Target, soluble cytochrome b562 from Escherichia coli: MAEELDESMQVLARNMSVLQSSMDKKELLEALDRMDDAVDESMKRLPESISPADEEGKNDYIKELQKLEKEIMLAKQKVLSGQLSDIPDSVNKMNKIRVEGHDKFR

Starting design, an 83-residue minibinder: SMKEEVENMLKYNFKAYKSYDVKDLERSEDEDEDNAVFEFTVVDEDGEEYDAKVKVDKENLFVKSLEIDGEDIDYRDVFNMIQ

Folding the sequences together gives this model.
Amino acid sequence: MAEELDESMQVLARNMSVLQSSMDKKELLEALDRMDDAVDESMKRLPESISPADEEGKNDYIKELQKLEKEIMLAKQKVLSGQLSDIPDSVNKMNKIRVEGHDKFR
Amino acid sequence: SMKEEVENMLKYNFKAYKSYDVKDLERSEDEDEDNAVFEFTVVDEDGEEYDAKVKVDKENLFVKSLEIDGEDIDYRDVFNMIQ
Repeated sequence: MAEELDESMQVLARNMSVLQSSMDKKELLEALDRMDDAVDESMKRLPESISPADEEGKNDYIKELQKLEKEIMLAKQKVLSGQLSDIPDSVNKMNKIRVEGHDKFR
Repeated sequence: SMKEEVENMLKYNFKAYKSYDVKDLERSEDEDEDNAVFEFTVVDEDGEEYDAKVKVDKENLFVKSLEIDGEDIDYRDVFNMIQ
């Protein structure tokens, strides 16, 4: 459903703002967990721009989400190791992936 | 608070979108039963200011609509990776 993908994308956008603004380890980990869940849910759907028959488009979509999933994992490692001042760099990388996805799959 | 959460969301995402700044966020009385409305100012890269409104679901803060300078804007352009 298009509404379910929209909801997942808004979870990502909201929690990126939490990652940018918080210095609390628990808040950061919870935001990253919510983002992980949102990416997993997004992978179960196709954006309207991708026909079900478009295998290259589907593969590109999944690969883009996998890039985001990897950055979320790397950010979790930073938080667990106490490198909280490095999280804004992680958010910047996540945003670059978001911009790429928006340009490709709108 | 809801106001703080909405403000952080708007500030980050408008900055990430086109390097726009957000200021003067206030909760509007033009709410309905399920949605809150916030009015704010968007400042573009050149420093030009525009009146803006956002409508969000009161329970989950999902954006329902966005208006800038009196025009209905597709909020997905600011917030969503995918449409």

The site is mostly helical. The binder's first helix lies against the target from Ala13 to Gln20, its second helix reaches target Asp6, Arg98 and His102, and its tail rests among target Met9, Tyr61, Leu65 and Phe105. All structures here, and all verdicts on whether binding rises, falls or holds, are computed rather than measured. Each candidate is made from the incumbent, the best design so far, and every mutation is in the binder.

## Candidate 1

Q: How does valine in place of Phe79 affect the binder?

A: It probably underperforms the incumbent by far. Valine still touches target Ala13, but its backbone loses the hydrogen bond to target Arg98, and binder Tyr75 loses its bond to target Asp6. The ring may help position this helix.

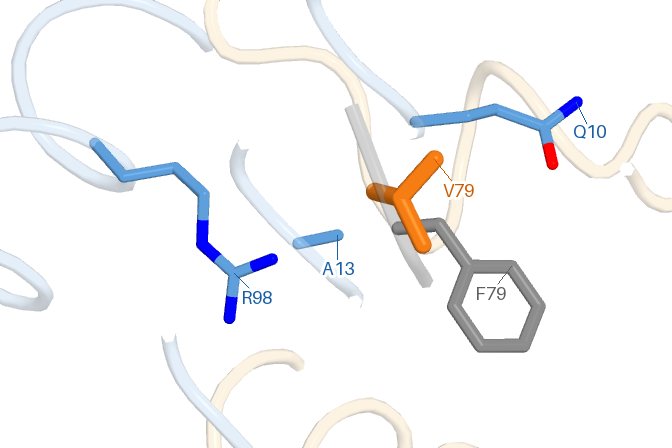
Valine (orange) in place of Phe79 (gray), with target Gln10, Ala13 and Arg98 in blue. Here and below, any dashes link polar atoms that lie close in one sampled model; the discussion ignores those that don't recur across predictions.

## Candidate 2

Q: How does phenylalanine in place of Ile82 fare?

A: It is predicted to fare worse. Isoleucine sits against target Met9, Pro47, Tyr61 and Phe105. The ring leaves Pro47 and reaches target Glu64, Leu65, Ile97, Arg98 and Gly101, while binder Asn13 loses its bond to target Ala13. Accommodating the bulk may shift the binder.

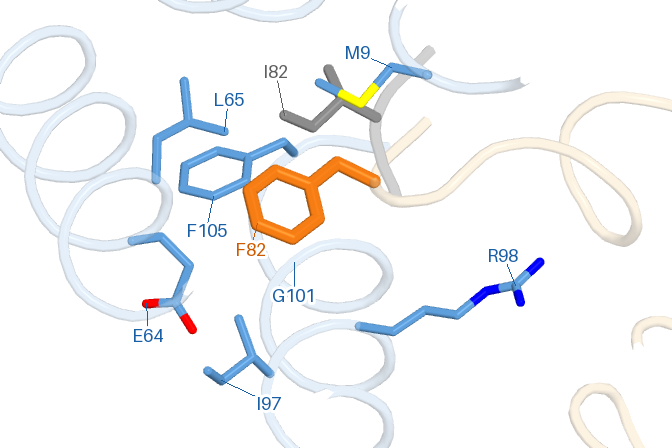
Phenylalanine in place of Ile82, with target Met9, Leu65, Ile97 and Phe105.

## Candidate 3

Q: With threonine in place of Tyr12, does the design bind less well?

A: Yes, far less well in the prediction. Threonine keeps contact with target Met16 and Ser17 but falls short of Gln20 and Val91. Tyrosine's broad surface probably covers this patch better.

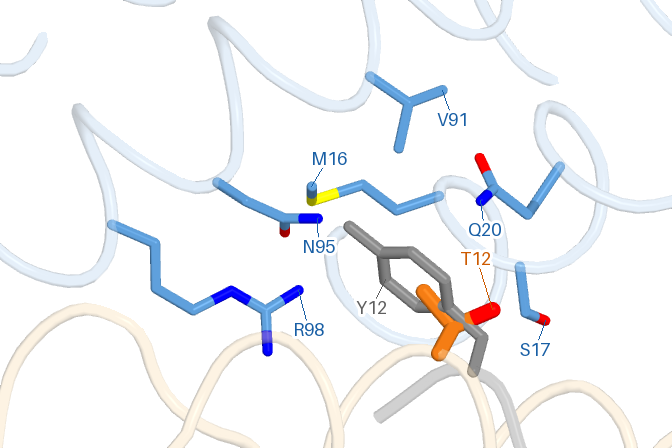
Threonine in place of Tyr12, with target Met16, Ser17, Gln20 and Val91.

## Candidate 4

Q: Do leucine in place of Phe62 and threonine in place of Ile82 make the binder stickier?

A: No, it is computed to be far less sticky, and it cannot be placed reliably. In the incumbent, Phe62 lies against target Glu7, Gln10 and Val11. Polar threonine may suit Ile82's greasy surroundings poorly, but neither mutation is isolated.

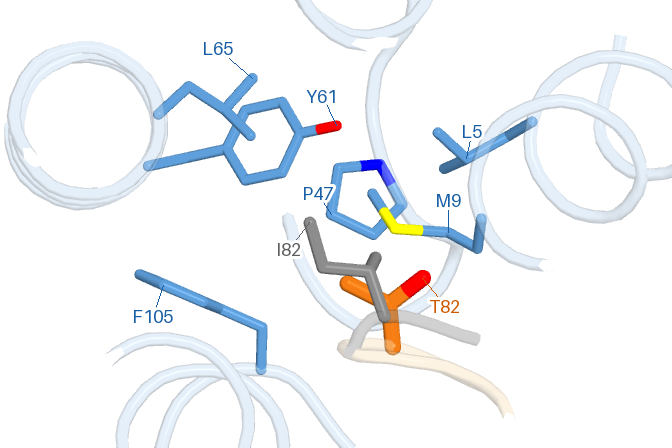
Threonine in place of Ile82, with target Met9, Pro47, Tyr61 and Phe105.

## Candidate 5

Q: With alanine in place of Phe62, does the design bind more or less avidly?

A: Far less avidly, as modelled. Alanine only grazes target Gln10 and Arg14, giving up the ring's packing against Glu7, Gln10 and Val11. A methyl group seems too small for this surface.

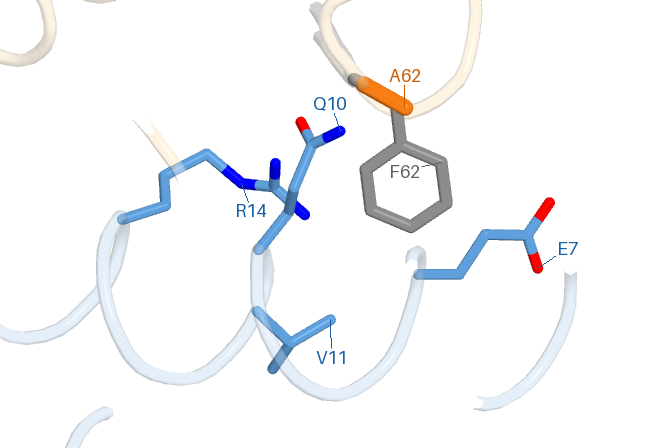
Alanine in place of Phe62, with target Glu7, Gln10, Val11 and Arg14.

## Candidate 6

Q: Does histidine in place of Met81 hurt binding?

A: Yes, it hurts predicted binding. Methionine nestles among target Met9, Glu64, Leu65, Arg98 and Gly101. Histidine instead lies against target Met9 and Gln10 and hydrogen-bonds to Asp6, its backbone still bonding to target His102. The new polar contact apparently cannot repay the lost packing.

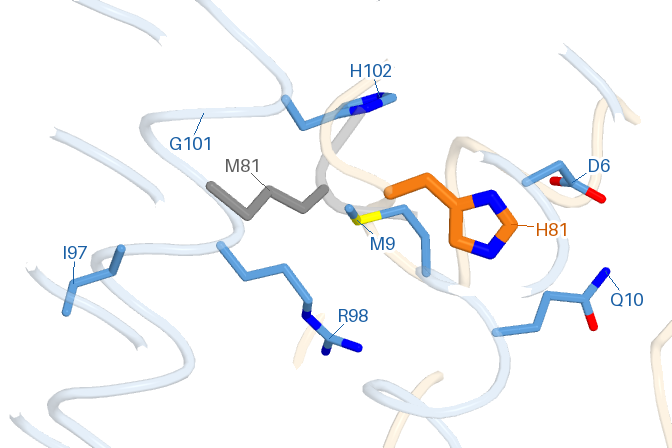
Histidine in place of Met81, with target Asp6, Met9, Gln10 and His102.

## Candidate 7

Q: How does tryptophan in place of Phe62 affect the binder?

A: It probably underperforms the incumbent. Although larger, tryptophan keeps only target Glu7, losing Gln10 and Val11. Its double ring may fit this helix face poorly.

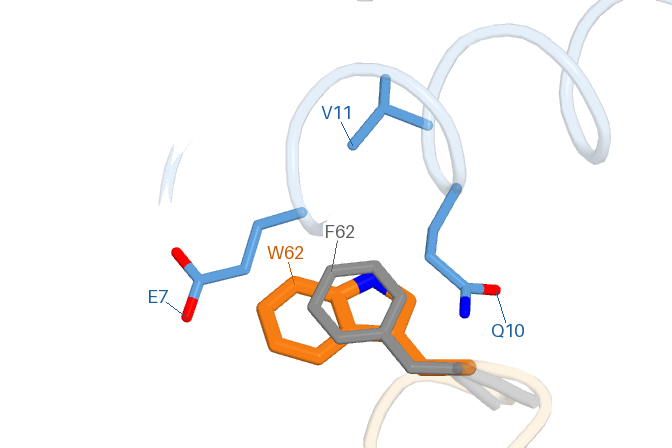
Tryptophan in place of Phe62, with target Glu7, Gln10 and Val11.

## Candidate 8

Q: How does lysine in place of Met81 fare?

A: It is predicted to fare far worse. No trustworthy arrangement emerges, so its contacts are unknown. Lysine is flexible like methionine, but burying its charge near target Leu65 and positively charged Arg98 is likely costly.

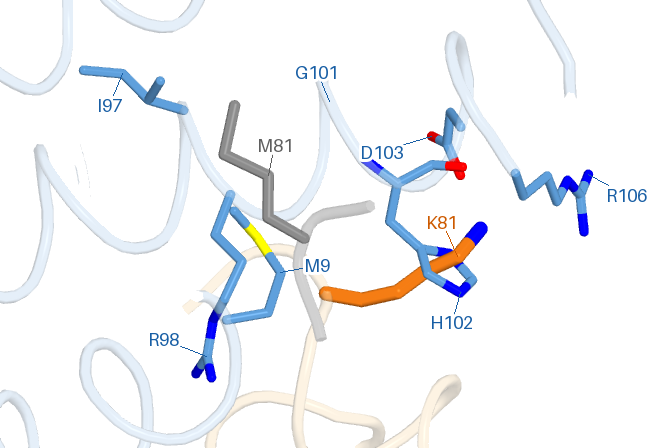
Lysine in place of Met81, laid onto the incumbent's pose, with target Met9, Arg98 and His102.

## Candidate 9

Q: With isoleucine in place of Asn13, does the design bind less well?

A: No, it is expected to bind about as well, and the incumbent stays. Asparagine hydrogen-bonds to target Arg98 and the backbone of target Ala13, whereas isoleucine merely brushes both. New bonds elsewhere, including binder Tyr12 to target Asn95, may compensate.

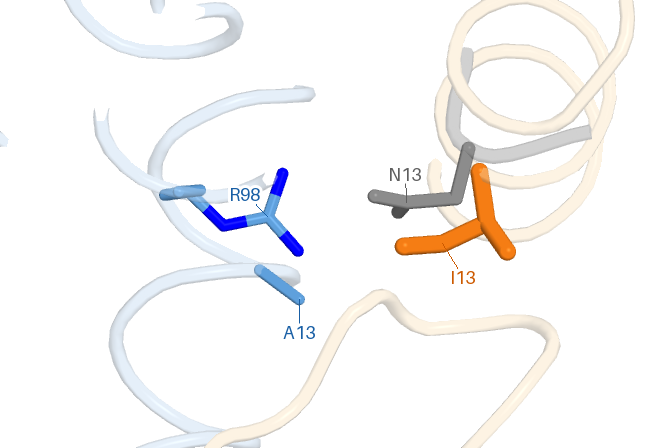
Isoleucine in place of Asn13, with target Ala13 and Arg98.

## Candidate 10

Q: Do phenylalanine in place of Tyr75 and tyrosine in place of Phe79 make the binder stickier?

A: No, far less sticky, by prediction. Without its hydroxyl, residue 75 loses its hydrogen bond and packing with target Asp6 and meets Gln10. Tyr79 keeps the old ring's contacts and also touches target Gln10. Losing Asp6 may matter, but either mutation could be responsible.

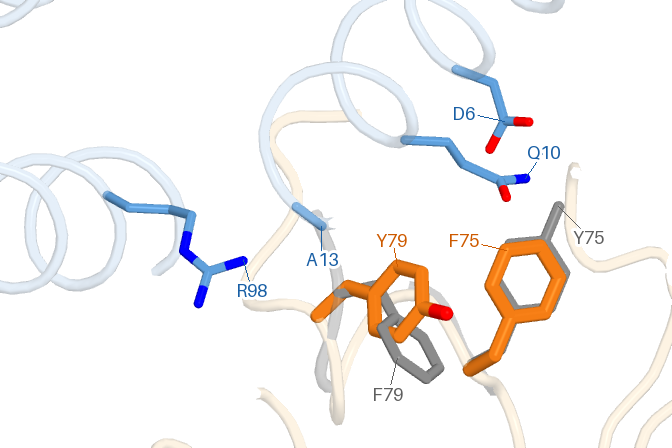
Phenylalanine in place of Tyr75 and tyrosine in place of Phe79, with target Asp6, Gln10, Ala13 and Arg98.

## Candidate 11

Q: With tryptophan in place of Tyr75, does the design bind more or less avidly?

A: About equally avidly, as computed, so Tyr75 stays. Tryptophan gives up the hydrogen bond to target Asp6 but rests against both Asp6 and Gln10. That bond therefore seems replaceable, perhaps by packing.

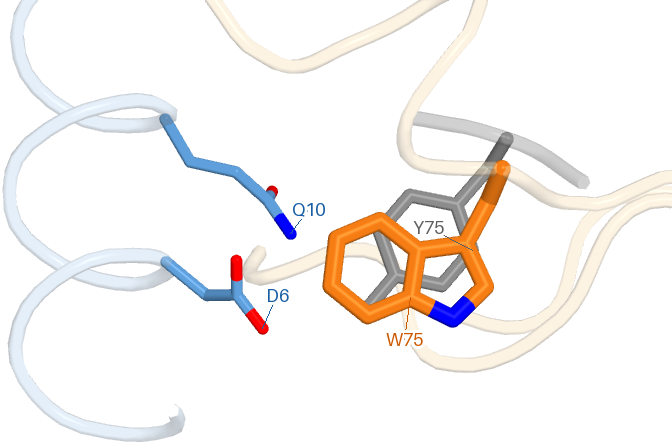
Tryptophan in place of Tyr75, with target Asp6 and Gln10.

## Candidate 12

Q: Do histidine in place of Phe62 and tryptophan in place of Ile82 hurt binding?

A: Yes, modelled binding suffers. Histidine retains only target Glu7. Tryptophan leaves target Pro47, spreads toward Leu65 and Arg98, and bonds to the backbone of Ile97, while binder Asn13 and Phe79 each lose a hydrogen bond. This resembles phenylalanine at 82, though the blame cannot be divided.

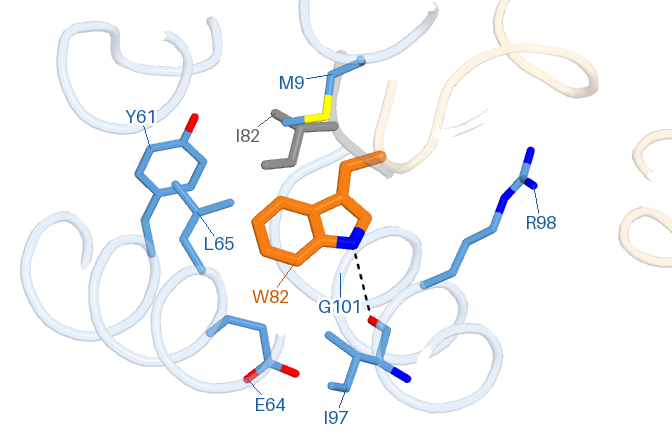
Tryptophan in place of Ile82, with target Met9, Tyr61, Leu65 and Ile97.

## Candidate 13

Q: How does glutamine in place of Val63 affect the binder?

A: It probably falls far short of the incumbent, and its placement is uncertain. Valine bonds to target Gln10 through its backbone, which glutamine could also do, so the contacts do not explain the loss. Valine may help shape the binder's loop.

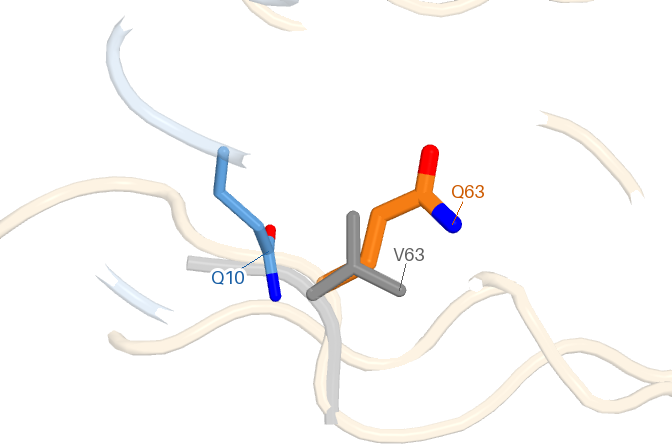
Glutamine in place of Val63, laid onto the incumbent's pose, with target Gln10.

## Candidate 14

Q: How do asparagine in place of Phe62 and tyrosine in place of Asp77 fare together?

A: Far worse, in the prediction. Asparagine trades the ring's packing for a hydrogen bond to target Arg14. Tyrosine drops aspartate's bond to target His102 and engages Arg106 instead. Either exchange could be costly.

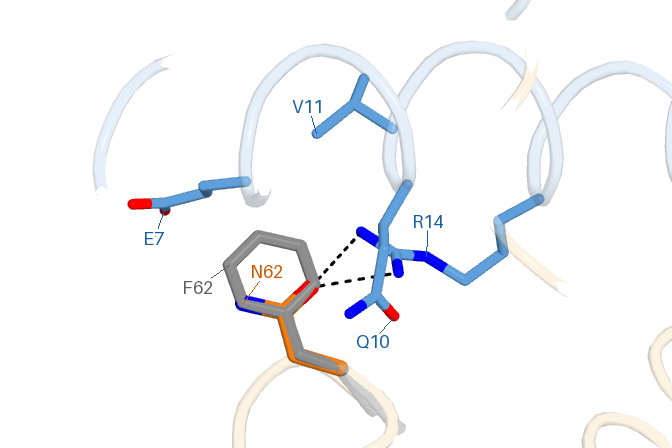
Asparagine in place of Phe62, with target Glu7, Gln10, Val11 and Arg14.

## Candidate 15

Q: With leucine in place of Phe62 and phenylalanine in place of Val78, does the design bind less well?

A: No, it is predicted to bind better, and both mutations enter the new incumbent. Leucine keeps target Glu7 and Gln10 but loses Val11. Val78 only skims target Arg98, and Phe78 makes no lasting target contact. Elsewhere, binder Tyr17 now meets target Arg98, and the backbone of binder Ala16 bonds to target Asn95. The first helix may settle differently, but neither mutation can be credited alone.

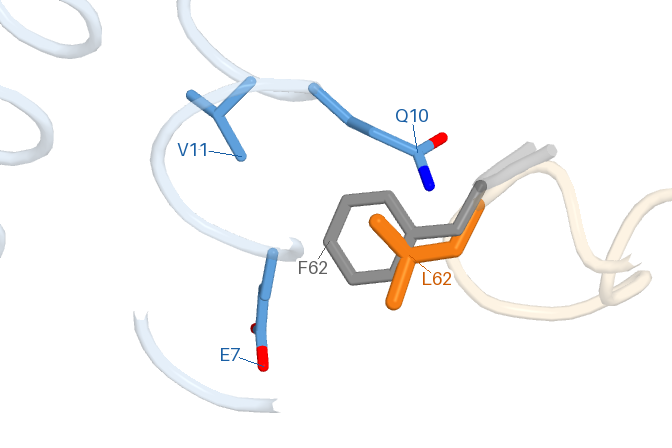
Leucine in place of Phe62, with target Glu7, Gln10 and Val11.

## Candidate 16

Q: Do leucine in place of Tyr12 and tryptophan in place of Met81 make the binder stickier?

A: No, it is expected to be far less sticky, and no dependable complex results. Leucine removes the ring beside target Ser17 and Gln20, while tryptophan may crowd methionine's space near target Leu65. Their effects cannot be separated.

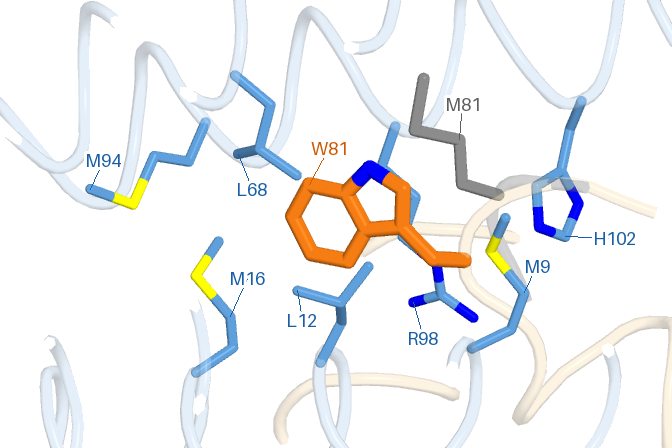
Tryptophan in place of Met81, with target Met9, Leu12, Arg98 and His102.

## Candidate 17

Q: With threonine in place of Asp77, does the design bind more or less avidly?

A: Far less avidly, as modelled. Aspartate hydrogen-bonds to target His102, which threonine scarcely reaches. A negative charge probably also suits this region, close to target Arg106.

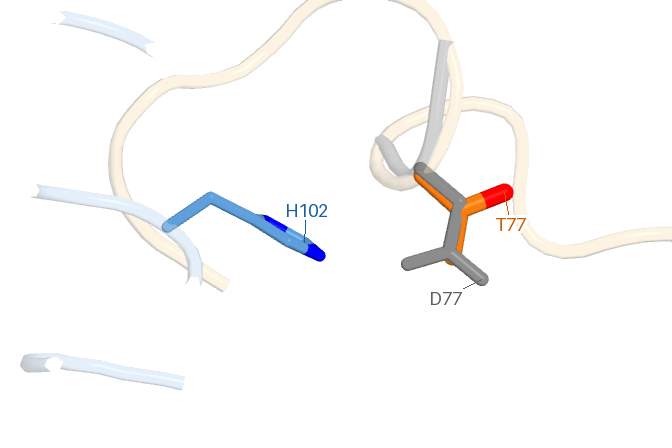
Threonine in place of Asp77, with target His102.

## Candidate 18

Q: Does phenylalanine in place of Ile82 hurt binding now that Leu62 and Phe78 are present?

A: Yes, predicted binding drops sharply. The ring abandons target Leu5 and Pro47 for the region around Leu65 and Ile97. Binder Asn13 loses its hold on target Ala13, and binder Ala16 its bond to target Asn95. Again, extra local contact seems to disturb the fit elsewhere.

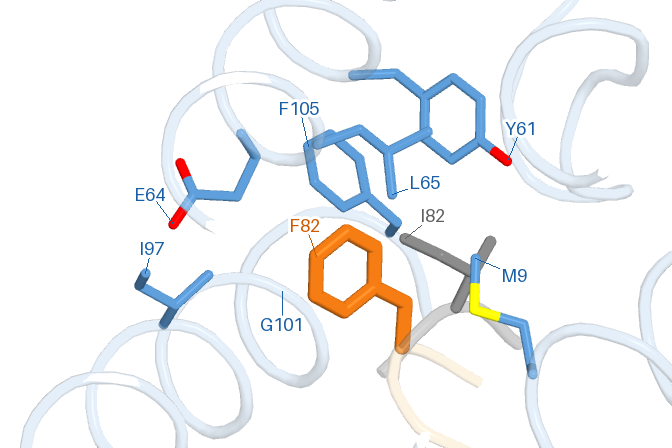
Phenylalanine in place of Ile82, with target Met9, Tyr61, Leu65 and Phe105.

## Candidate 19

Q: How does valine in place of Ala16 affect the binder?

A: It probably outperforms the incumbent by a wide margin, and replaces it. Alanine's backbone bond to target Asn95 gives way to packing against that residue, and binder Met81 gains target Leu12 and Ile97. Snugger nonpolar contact may outweigh the losses, which include the side-chain bond from binder Asp77 to target His102.

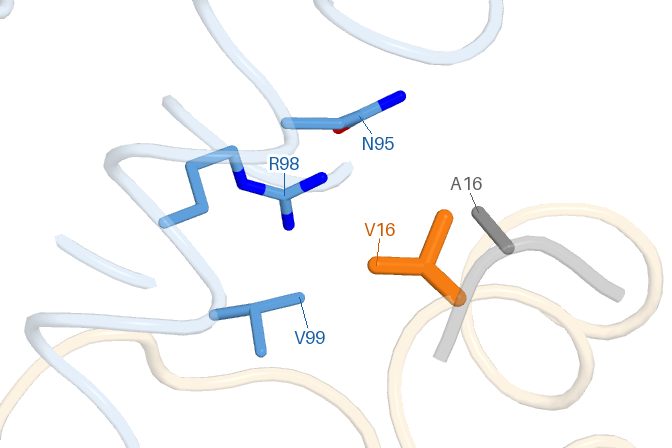
Valine in place of Ala16, with target Asn95, Arg98 and Val99.

## The resulting design

The best design carries Val16, Leu62 and Phe78, and is predicted to bind far better than the start, with a confidently modelled interface.

Its sequence: SMKEEVENMLKYNFKVYKSYDVKDLERSEDEDEDNAVFEFTVVDEDGEEYDAKVKVDKENLLVKSLEIDGEDIDYRDFFNMIQ

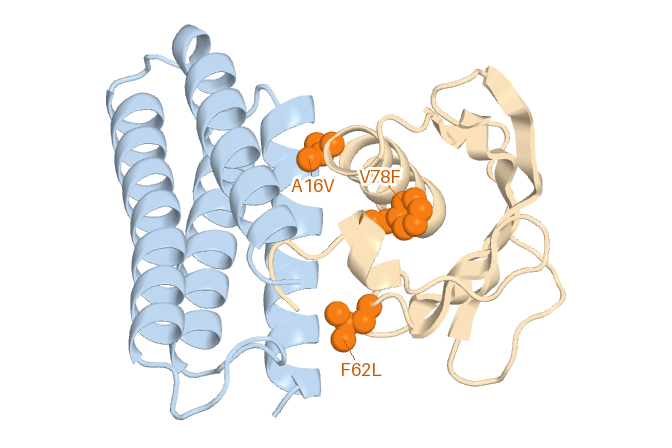
The whole final complex, with the target pale blue, the binder pale orange and the side chains that differ from the start as orange spheres.

## What this target wants

The predictions favor a nonpolar tail of the proper shape: flexible Met81 among target Leu12, Leu65 and Ile97, and branched Ile82 against target Leu5, Met9, Pro47, Tyr61 and Phe105. They disfavor polar or charged residues at 81 and large rings at 82, even when those rings touch more of the target.

On the binder's first helix, they favor a broad tyrosine at 12 and valine over alanine at 16, beside target Asn95, while position 13 accepts asparagine or isoleucine. On the second, they favor tyrosine or tryptophan at 75 against target Asp6, phenylalanine over valine at 79, and aspartate over threonine at 77, where the final design forms a salt bridge with target Arg106.

Beside target Glu7 and Gln10, the predictions favor keeping binder Val63 and a fairly large nonpolar residue at 62: phenylalanine, or leucine when paired with Phe78. Both tiny alanine and bulky tryptophan are best avoided at 62.